The target is a restriction system protein from Alphaproteobacteria.

Target sequence: MAIRDVQTLMLPVLREAAADEVRIGDVVERLTNNFHLTSEERSHLLPSGRQTTFANRVHWAKSYLGKAGIVELTRRAHFRITARGREVLAQPPDRIDIKYLTRFPEF

Starting nanobody, numbered sequentially along the chain: QVQLQESGGGLVQAGGSLRLSCAASGSTVNRYGIGWYRQAPGKQRELVAVILEGITAYADSVKGRFTISRDNAKNTVYLQMDSLRPEDTAVYYCNAFGPFEGGPQYWGQGTQVTVSS

Modelled complex:
Amino acid sequence: MAIRDVQTLMLPVLREAAADEVRIGDVVERLTNNFHLTSEERSHLLPSGRQTTFANRVHWAKSYLGKAGIVELTRRAHFRITARGREVLAQPPDRIDIKYLTRFPEF
Amino acid sequence: QVQLQESGGGLVQAGGSLRLSCAASGSTVNRYGIGWYRQAPGKQRELVAVILEGITAYADSVKGRFTISRDNAKNTVYLQMDSLRPEDTAVYYCNAFGPFEGGPQYWGQGTQVTVSS
């Protein structure tokens, strides 16, 4: 199975933050398990060697959700869902992609 | 911090082509999601295209006509605009958005594109 791209990860990331403040590293770990990544996918690194491709994509998904005001930074490496984010989850699209985010003026 | 400078705008006839450049300094473009936005007089700024981690996305109004690309060696992002229409007339802005805490954004000063009928 191919490593999921940022646009397919935004809704999963938002769902992980729905109940409580979360740490981005814990979200990466939970989604790695939830998507049943192969050992190759889990270990696949960016060219820098400092971060896995999947972890990098989860970080980017969180960042784009933040740009759209759907999640917010609370403290270092932690974020939570906003009121806008709860409205999105009340009527979620099949996926949150960049086109979907353009509906929000902050984006 | 990254600084962005757009170039390549100008006057072109409908059906023509232009290539916009977004040259970055102070940091590398591959550390950011890079977007092209445009704003016509009296309208809200709108996303035109974005490149992030090799993934591209386009506004429906430009899909099939515009292509965003990145040249890491030149630290530059391009917007190739083909089959231009008068409604593409706008100031085009380059935007860099980082994955880091606070989600910092950086904007260029813009380049004017005018498409005559």
């Amino acid at each position: 199975m191919a490593i999921r791209d940022v646009q397919t990860l935004m809704l999963p990331v938002l769902r992980e933050a729905a109940a409580d403040e979360v740490r981005i590293g814990d979200v990466v770990e939970r989604l790695t398990n939830n998507f049943h990544l192969t050992s190759e996918e889990r270990s696949h690194l960016l060219p820098s060697g400092r971060q896995t491709t999947f972890a990098n994509r989860v970080h980017w998904a969180k960042s784009y959700l933040g740009k759209a005001g759907i999640v917010e930074l609370t403290r270092r490496a932690h974020f939570r869902i906003t009121a806008r984010g709860r409205e999105v989850l009340a009527q979620p699209p099949d996926r949150i992609d960049i086109k979907y985010l353009t509906r929000f003026p902050e984006f | 911090q990254v600084q962005l400078q757009e170039s390549g705008g100008g006057l072109v006839q409908a059906g023509g082509s232009l290539r916009l450049s977004c040259a970055a300094s102070g940091s590398t473009v591959n550390r950011y999601g890079i977007g092209w936005y445009r704003q016509a007089p009296g309208k809200q700024r709108e996303l035109v295209a974005v490149i992030l981690e090799g993934i591209t996305a386009y506004a429906d109004s430009v899909k099939g006509r515009f292509t965003i690309s990145r040249d890491n060696a030149k630290n530059t992002v391009y917007l190739q605009m083909d089959s231009l229409r008068p409604e593409d007339t706008a100031v085009y802005y380059c935007n860099a958005f980082g994955p880091f805490e606070g989600g910092p954004q950086y904007w260029g000063q813009g380049t004017q594109v005018t498409v005559s009928s």

All structures and binding outcomes here are computed predictions, and none has been measured in an experiment.

## Design 1: Y32K

The binder's Y32, in CDR1, grazes the target's W60. Is Y32K predicted to strengthen binding?

Result: No, predicted binding gets weaker. The model finds no reliable pose with lysine, so there are no new contacts to read. A flexible, charged chain may be a poor substitute for a ring beside tryptophan. The starting nanobody remains the incumbent, the best design so far and the basis for each new replacement.

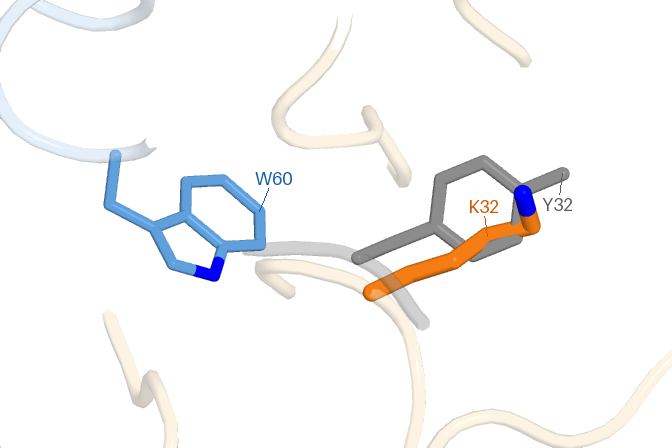
Y32K beside the target's W60, with the old side chain in gray, the new one in orange and target residues in blue. Only one of the repeated predictions is pictured each time, with dashes for its possible hydrogen bonds; the text follows the consensus of the predictions, so the two can differ.

## Design 2: F100D

The binder's F100, in CDR3, has no consistent contact with the target. Is predicted binding lost with F100D?

Result: No, the model shows a gain, and F100D enters the incumbent. Aspartate only brushes the target's S63, while the binder's I55 stops packing against the target's D5. These contacts hardly explain the gain. Perhaps a side chain with a polar group suits this spot better than a purely hydrophobic ring without a partner.

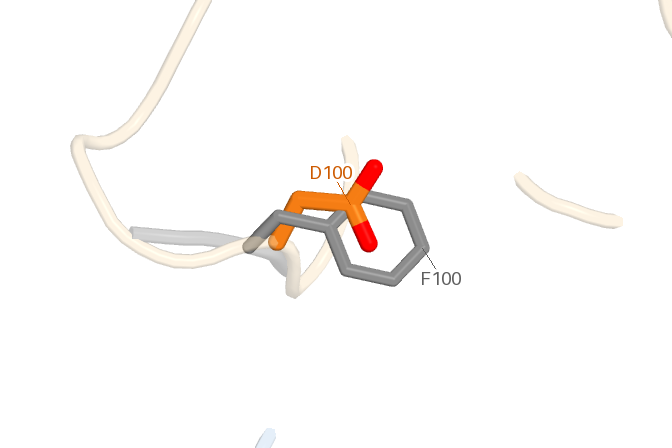
F100D, with no target residue close enough to be drawn.

## Design 3: F97M

The binder's F97, in CDR3, rests against the target's helical residues S63, Y64 and K67. Does F97M strengthen the binder's predicted hold?

Result: No, computed binding gets weaker. Methionine reaches the same residues, and the binder's I55 returns to the target's D5. However, the binder's Y37 loses its hydrogen bond to the target's K67, and the binder's E101 leaves the target's R76. A flexible, unbranched chain may brace this patch less well.

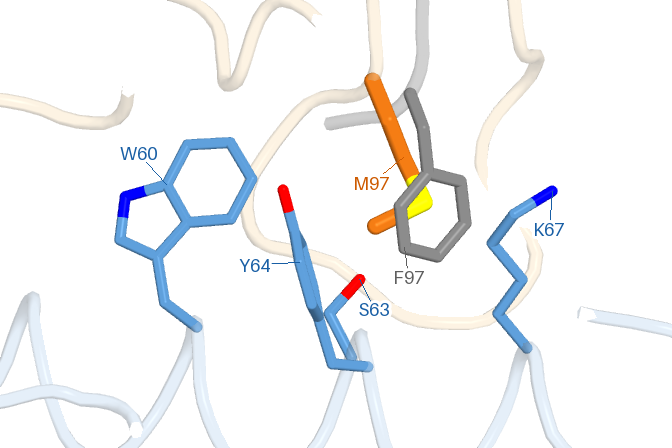
F97M with the target's W60, S63, Y64 and K67.

## Design 4: G98M

The binder's G98, in CDR3, lightly touches the target's W60 and S63. In the model, does G98M help, hurt or make no difference?

Result: It hurts predicted binding. Methionine makes the same faint contacts, and the binder's E101 no longer packs against the target's L73. The loop may depend on glycine's small size or backbone freedom.

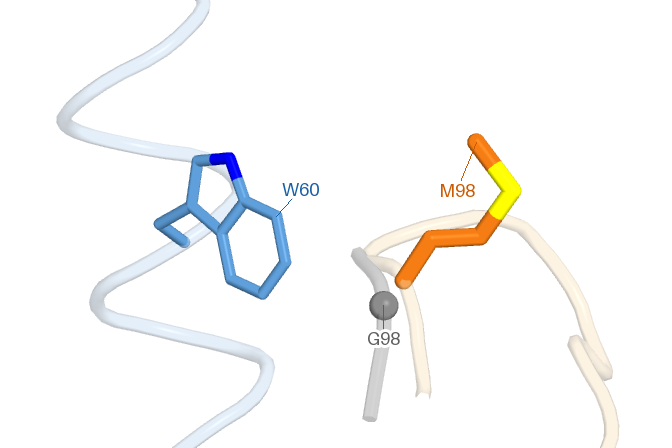
G98M beside the target's W60.

## Design 5: L52N

The binder's L52, in CDR2, sits against the target's aromatic W60 and Y64. With L52N, would predicted binding suffer?

Result: Yes, it is expected to suffer. Asparagine keeps these partners and adds a hydrogen bond to Y64. The binder's E53 and F97 also pick up the target's L46 and W60, respectively. But F97 leaves the target's S63, and the binder's E101 loses both the target's R76 and its hydrogen bond to the A77 backbone. The aromatic patch probably prefers a hydrophobic neighbor, even over one that offers a hydrogen bond.

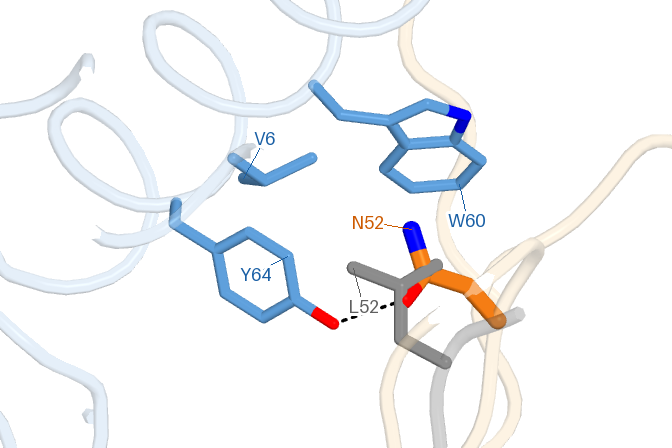
L52N with the target's V6, W60 and Y64.

## Design 6: Y32T

The binder's Y32 makes only glancing contact with the target's W60. Does Y32T strengthen computed binding?

Result: No, predicted binding gets much weaker. Threonine actually packs against W60, while the binder's E101 loses the target's R76. That scarcely accounts for so large a drop. Tyrosine may matter more for supporting the binder's loops than for touching the target.

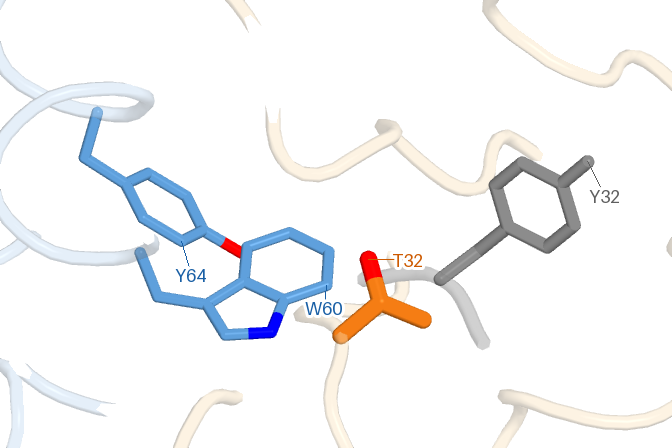
Y32T with the target's W60 and Y64.

## Design 7: L52E

The incumbent's L52 lays a hydrophobic side chain on the target's W60 and Y64. Is modelled binding lost with L52E?

Result: Yes, predicted binding declines sharply, and no dependable pose emerges. Burying a carboxylate against these rings would strip it of water, probably a greater cost than burying neutral asparagine.

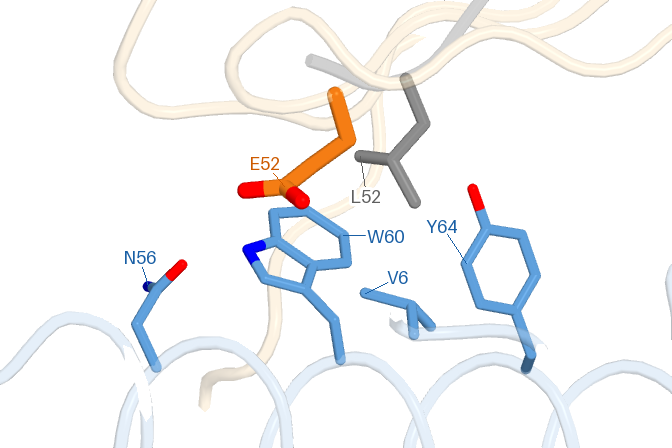
L52E with the target's V6, N56, W60 and Y64.

## Design 8: Y32W

Y32W puts a larger ring where the binder's tyrosine skims the target's W60. Does it strengthen the predicted hold?

Result: No, computed binding gets weaker. The new tryptophan finds no lasting target contact. The binder's L52 shifts from the target's W60 to Q7, and the binder's R31 nears the target's similarly charged R57. In CDR3, P99 loses a backbone hydrogen bond to the target's S63, and E101 leaves the target's L73. With lysine and threonine also faring worse, tyrosine's particular shape seems to matter.

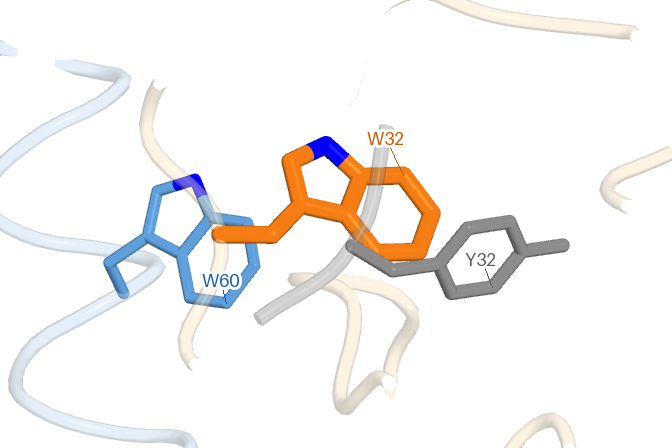
Y32W beside the target's W60.

## Design 9: L52R

L52R brings a long, positive side chain to where the binder's leucine meets the target's W60 and Y64. Is it predicted to help, hurt or be neutral?

Result: It hurts badly in the model, which cannot settle on a pose. Arginine can stack on aromatic rings, but both charges and a neutral amide have now fallen short here. A compact hydrophobic side chain is the likely requirement.

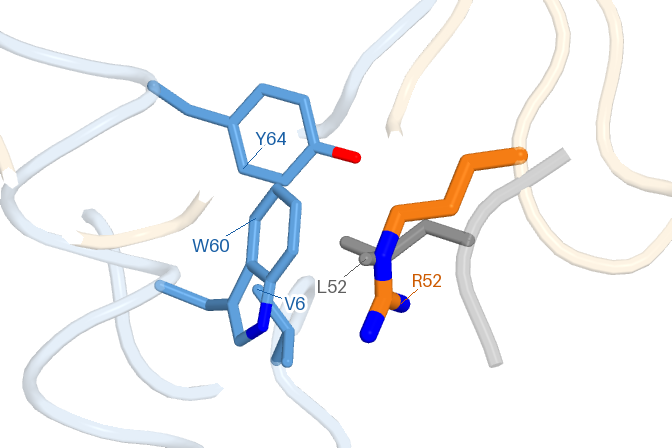
L52R with the target's V6, W60 and Y64.

## Design 10: G98F

The binder's G98 lies just within reach of the target's W60 and S63. Would G98F make predicted binding suffer?

Result: Yes, it is predicted to suffer greatly, with no trustworthy pose. A rigid ring fares worse than flexible methionine did, which suggests there is little room for a side chain.

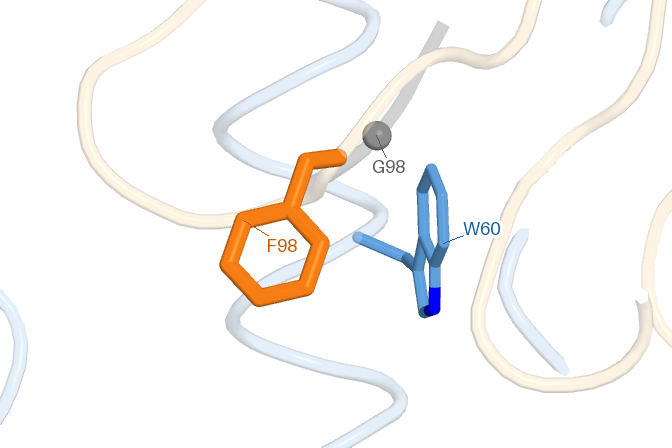
G98F beside the target's W60.

## Design 11: F97L

The ring of the binder's F97 packs against the target's S63, Y64 and K67. Is F97L expected to strengthen binding?

Result: Yes, it strengthens predicted binding and joins F100D in the incumbent. Leucine keeps the same partners. The binder's E53 and I55 gain packing on the target's W60 and D5, respectively, and the backbone hydrogen bond from the binder's P99 moves from the target's S63 to K62. The binder's L47 leaves the target's F107, and its Y37 loses the bond to K67.

Methionine lost that Y37 bond too, so it cannot explain their opposite outcomes. Leucine's compact, branched shape may simply seat CDR3 better.

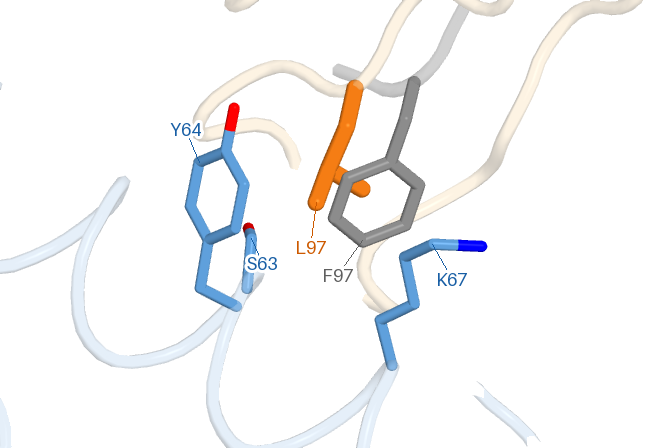
F97L with the target's S63, Y64 and K67.

## Design 12: P99M

The binder's P99, in CDR3, packs against the target's N56, H59 and W60, and its backbone hydrogen bonds to K62. Is predicted binding lost with P99M?

Result: Yes, computed binding declines. Methionine keeps H59 and W60 but gives up N56 and the bond to K62. The binder's Y37 regains the target's K67, yet its E53 leaves W60 and its D100 loses a backbone bond to K62. Proline's rigidity probably holds the loop in a shape that fits the helix.

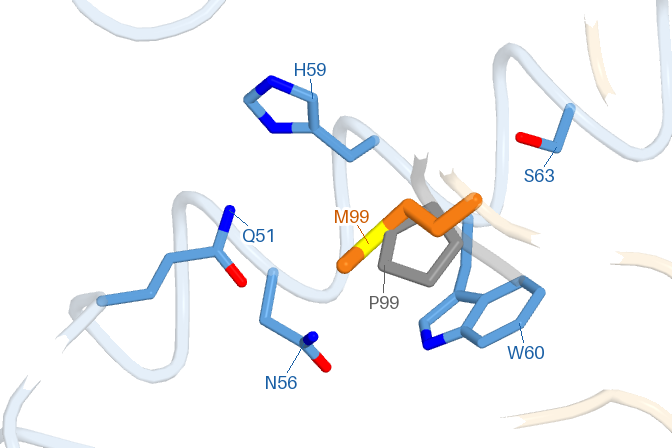
P99M with the target's Q51, N56, H59, W60 and S63.

## Design 13: I55L

The binder's I55, in CDR2, leans on the target's D5. Does I55L strengthen the modelled hold?

Result: No, predicted binding gets weaker. Leucine packs against the target's Q7 instead of D5. The side chains are isomers, so isoleucine's branching close to the backbone may be what fits this spot.

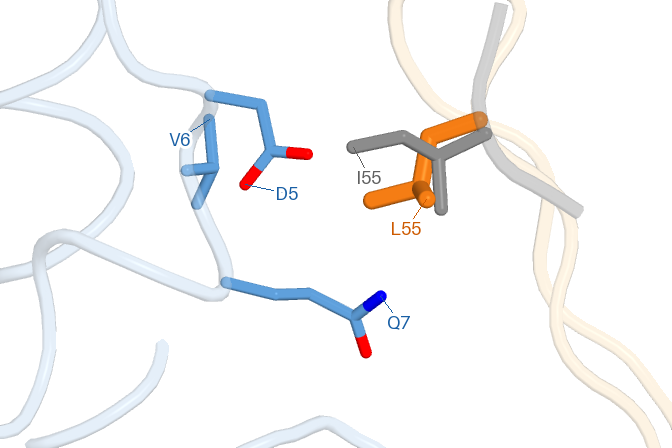
I55L with the target's D5, V6 and Q7.

## Design 14: A57V

The binder's A57, in CDR2, packs against the target's I98. Is A57V predicted to help, hurt or be neutral?

Result: It helps predicted binding and joins F97L and F100D in the incumbent. Valine stays on I98, and the backbone of the binder's L97 gains a hydrogen bond to the target's W60. The extra hydrophobic surface probably fits I98 more snugly, enough to outweigh the binder's K63 drawing near the target's likewise positive K99.

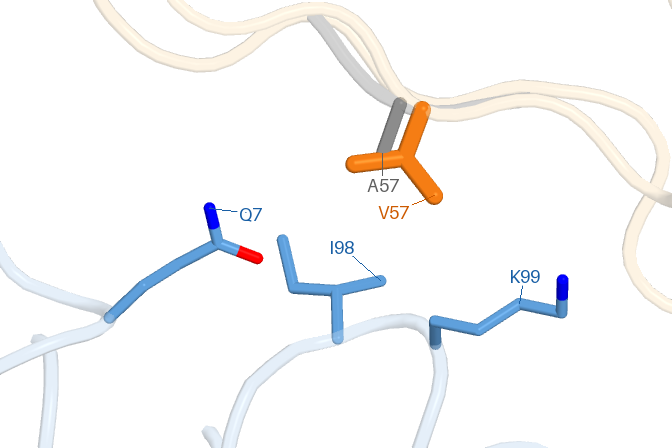
A57V with the target's Q7, I98 and K99.

## Design 15: R31G

The binder's R31, in CDR1, sits near another positive charge, the target's R50. With R31G, would computed binding suffer?

Result: Yes, it is predicted to suffer. Glycine removes the charge pairing and just grazes the target's W60. However, the binder's L97 loses its backbone bond to W60, and its P99 leaves the target's N56. Glycine may loosen CDR1 at a cost greater than any relief from repulsion.

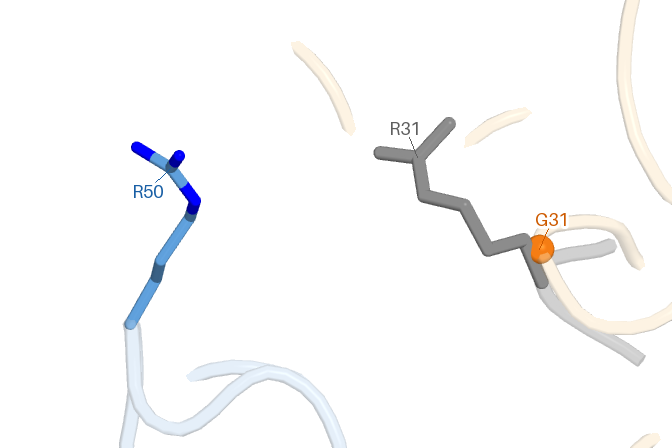
R31G near the target's R50.

## Design 16: I55Y

I55Y places a large ring with a hydroxyl where the binder's isoleucine touches the target's D5. Does it strengthen predicted binding?

Result: No, modelled binding gets weaker. Tyrosine packs against the target's D5, V6 and R57, with hydrogen bonds to D5 and the V6 backbone. Elsewhere, the binder's L47 and P99 lose the target's T102 and N56, respectively, though the binder's K63 does move away from the target's K99. As with leucine, a different shape seems to fit less well, here perhaps nudging the whole binder out of place.

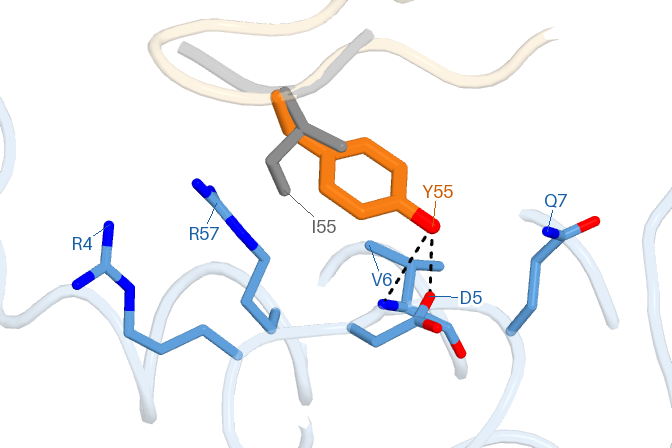
I55Y, with the old binder laid onto the new pose, beside the target's R4, D5, V6, Q7 and R57.

## Design 17: D100Y

The binder's D100 hydrogen bonds through its backbone to the target's K62. Is predicted binding lost with D100Y?

Result: No, it is preserved at about the same computed level, and the incumbent keeps D100. Tyrosine packs against the target's Q51 and H59 and hydrogen bonds to N56. The binder's P99 and E101 gain backbone bonds to the target's S63 and K62, respectively. In exchange, the binder's L97 loses its bond to the target's W60, P99 leaves N56, and E101 leaves R76. Gains and losses appear to cancel, and a negative charge seems unnecessary here.

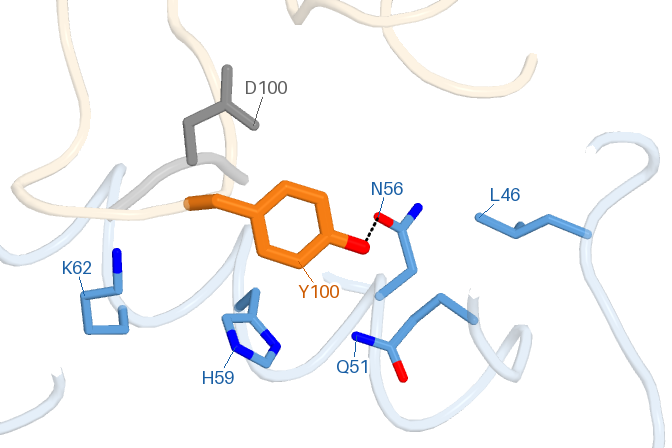
D100Y with the target's L46, Q51, N56, H59 and K62.

## What the predictions favor

The best design overall is design 14, which carries A57V, F97L and F100D. It has a confidently modelled interface and is predicted to bind far better than the starting nanobody.

Final sequence: QVQLQESGGGLVQAGGSLRLSCAASGSTVNRYGIGWYRQAPGKQRELVAVILEGITVYADSVKGRFTISRDNAKNTVYLQMDSLRPEDTAVYYCNALGPDEGGPQYWGQGTQVTVSS

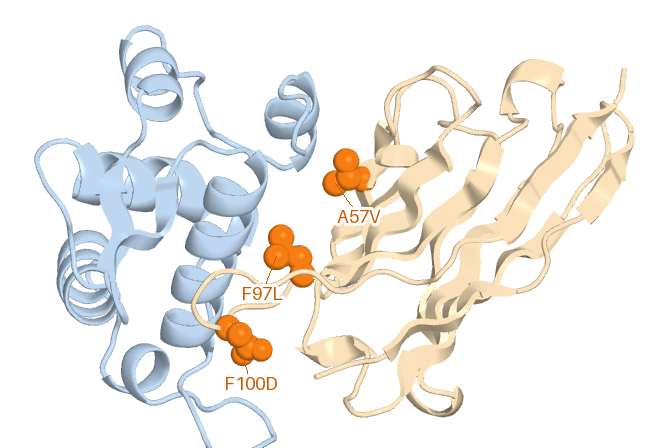
The final complex, with the target in pale blue, the binder in pale orange and the side chains that differ from the start as orange spheres.

The predictions favor compact hydrophobic side chains against the helical surface around the target's W60 and Y64, supplied by the binder's L52 and L97. The target's I98 is met by the binder's V50 and V57, with valine preferred to alanine at 57. In CDR3, the binder's G98 and P99 appear to let the backbone lie close enough to hydrogen bond with the target's S63 and K62. Binder position 100 does about equally well with aspartate or tyrosine, both of which carry a polar group.

Polar contacts surround this core, though their residues were never replaced. The binder's E53 and D60 form salt bridges with the target's R57 and K99, respectively. Its Y37 and Q105 hydrogen bond to the target's K67, and its E101 to the target's A77 backbone.

On the binder, the predictions argue against polar or charged residues at 52, methionine at 97 or 99, and bulk at 98. They also favor keeping R31, Y32 and I55 over every alternative tried, despite their modest contacts. Above all, they disfavor adding local contacts at the expense of the fit across the rest of the interface.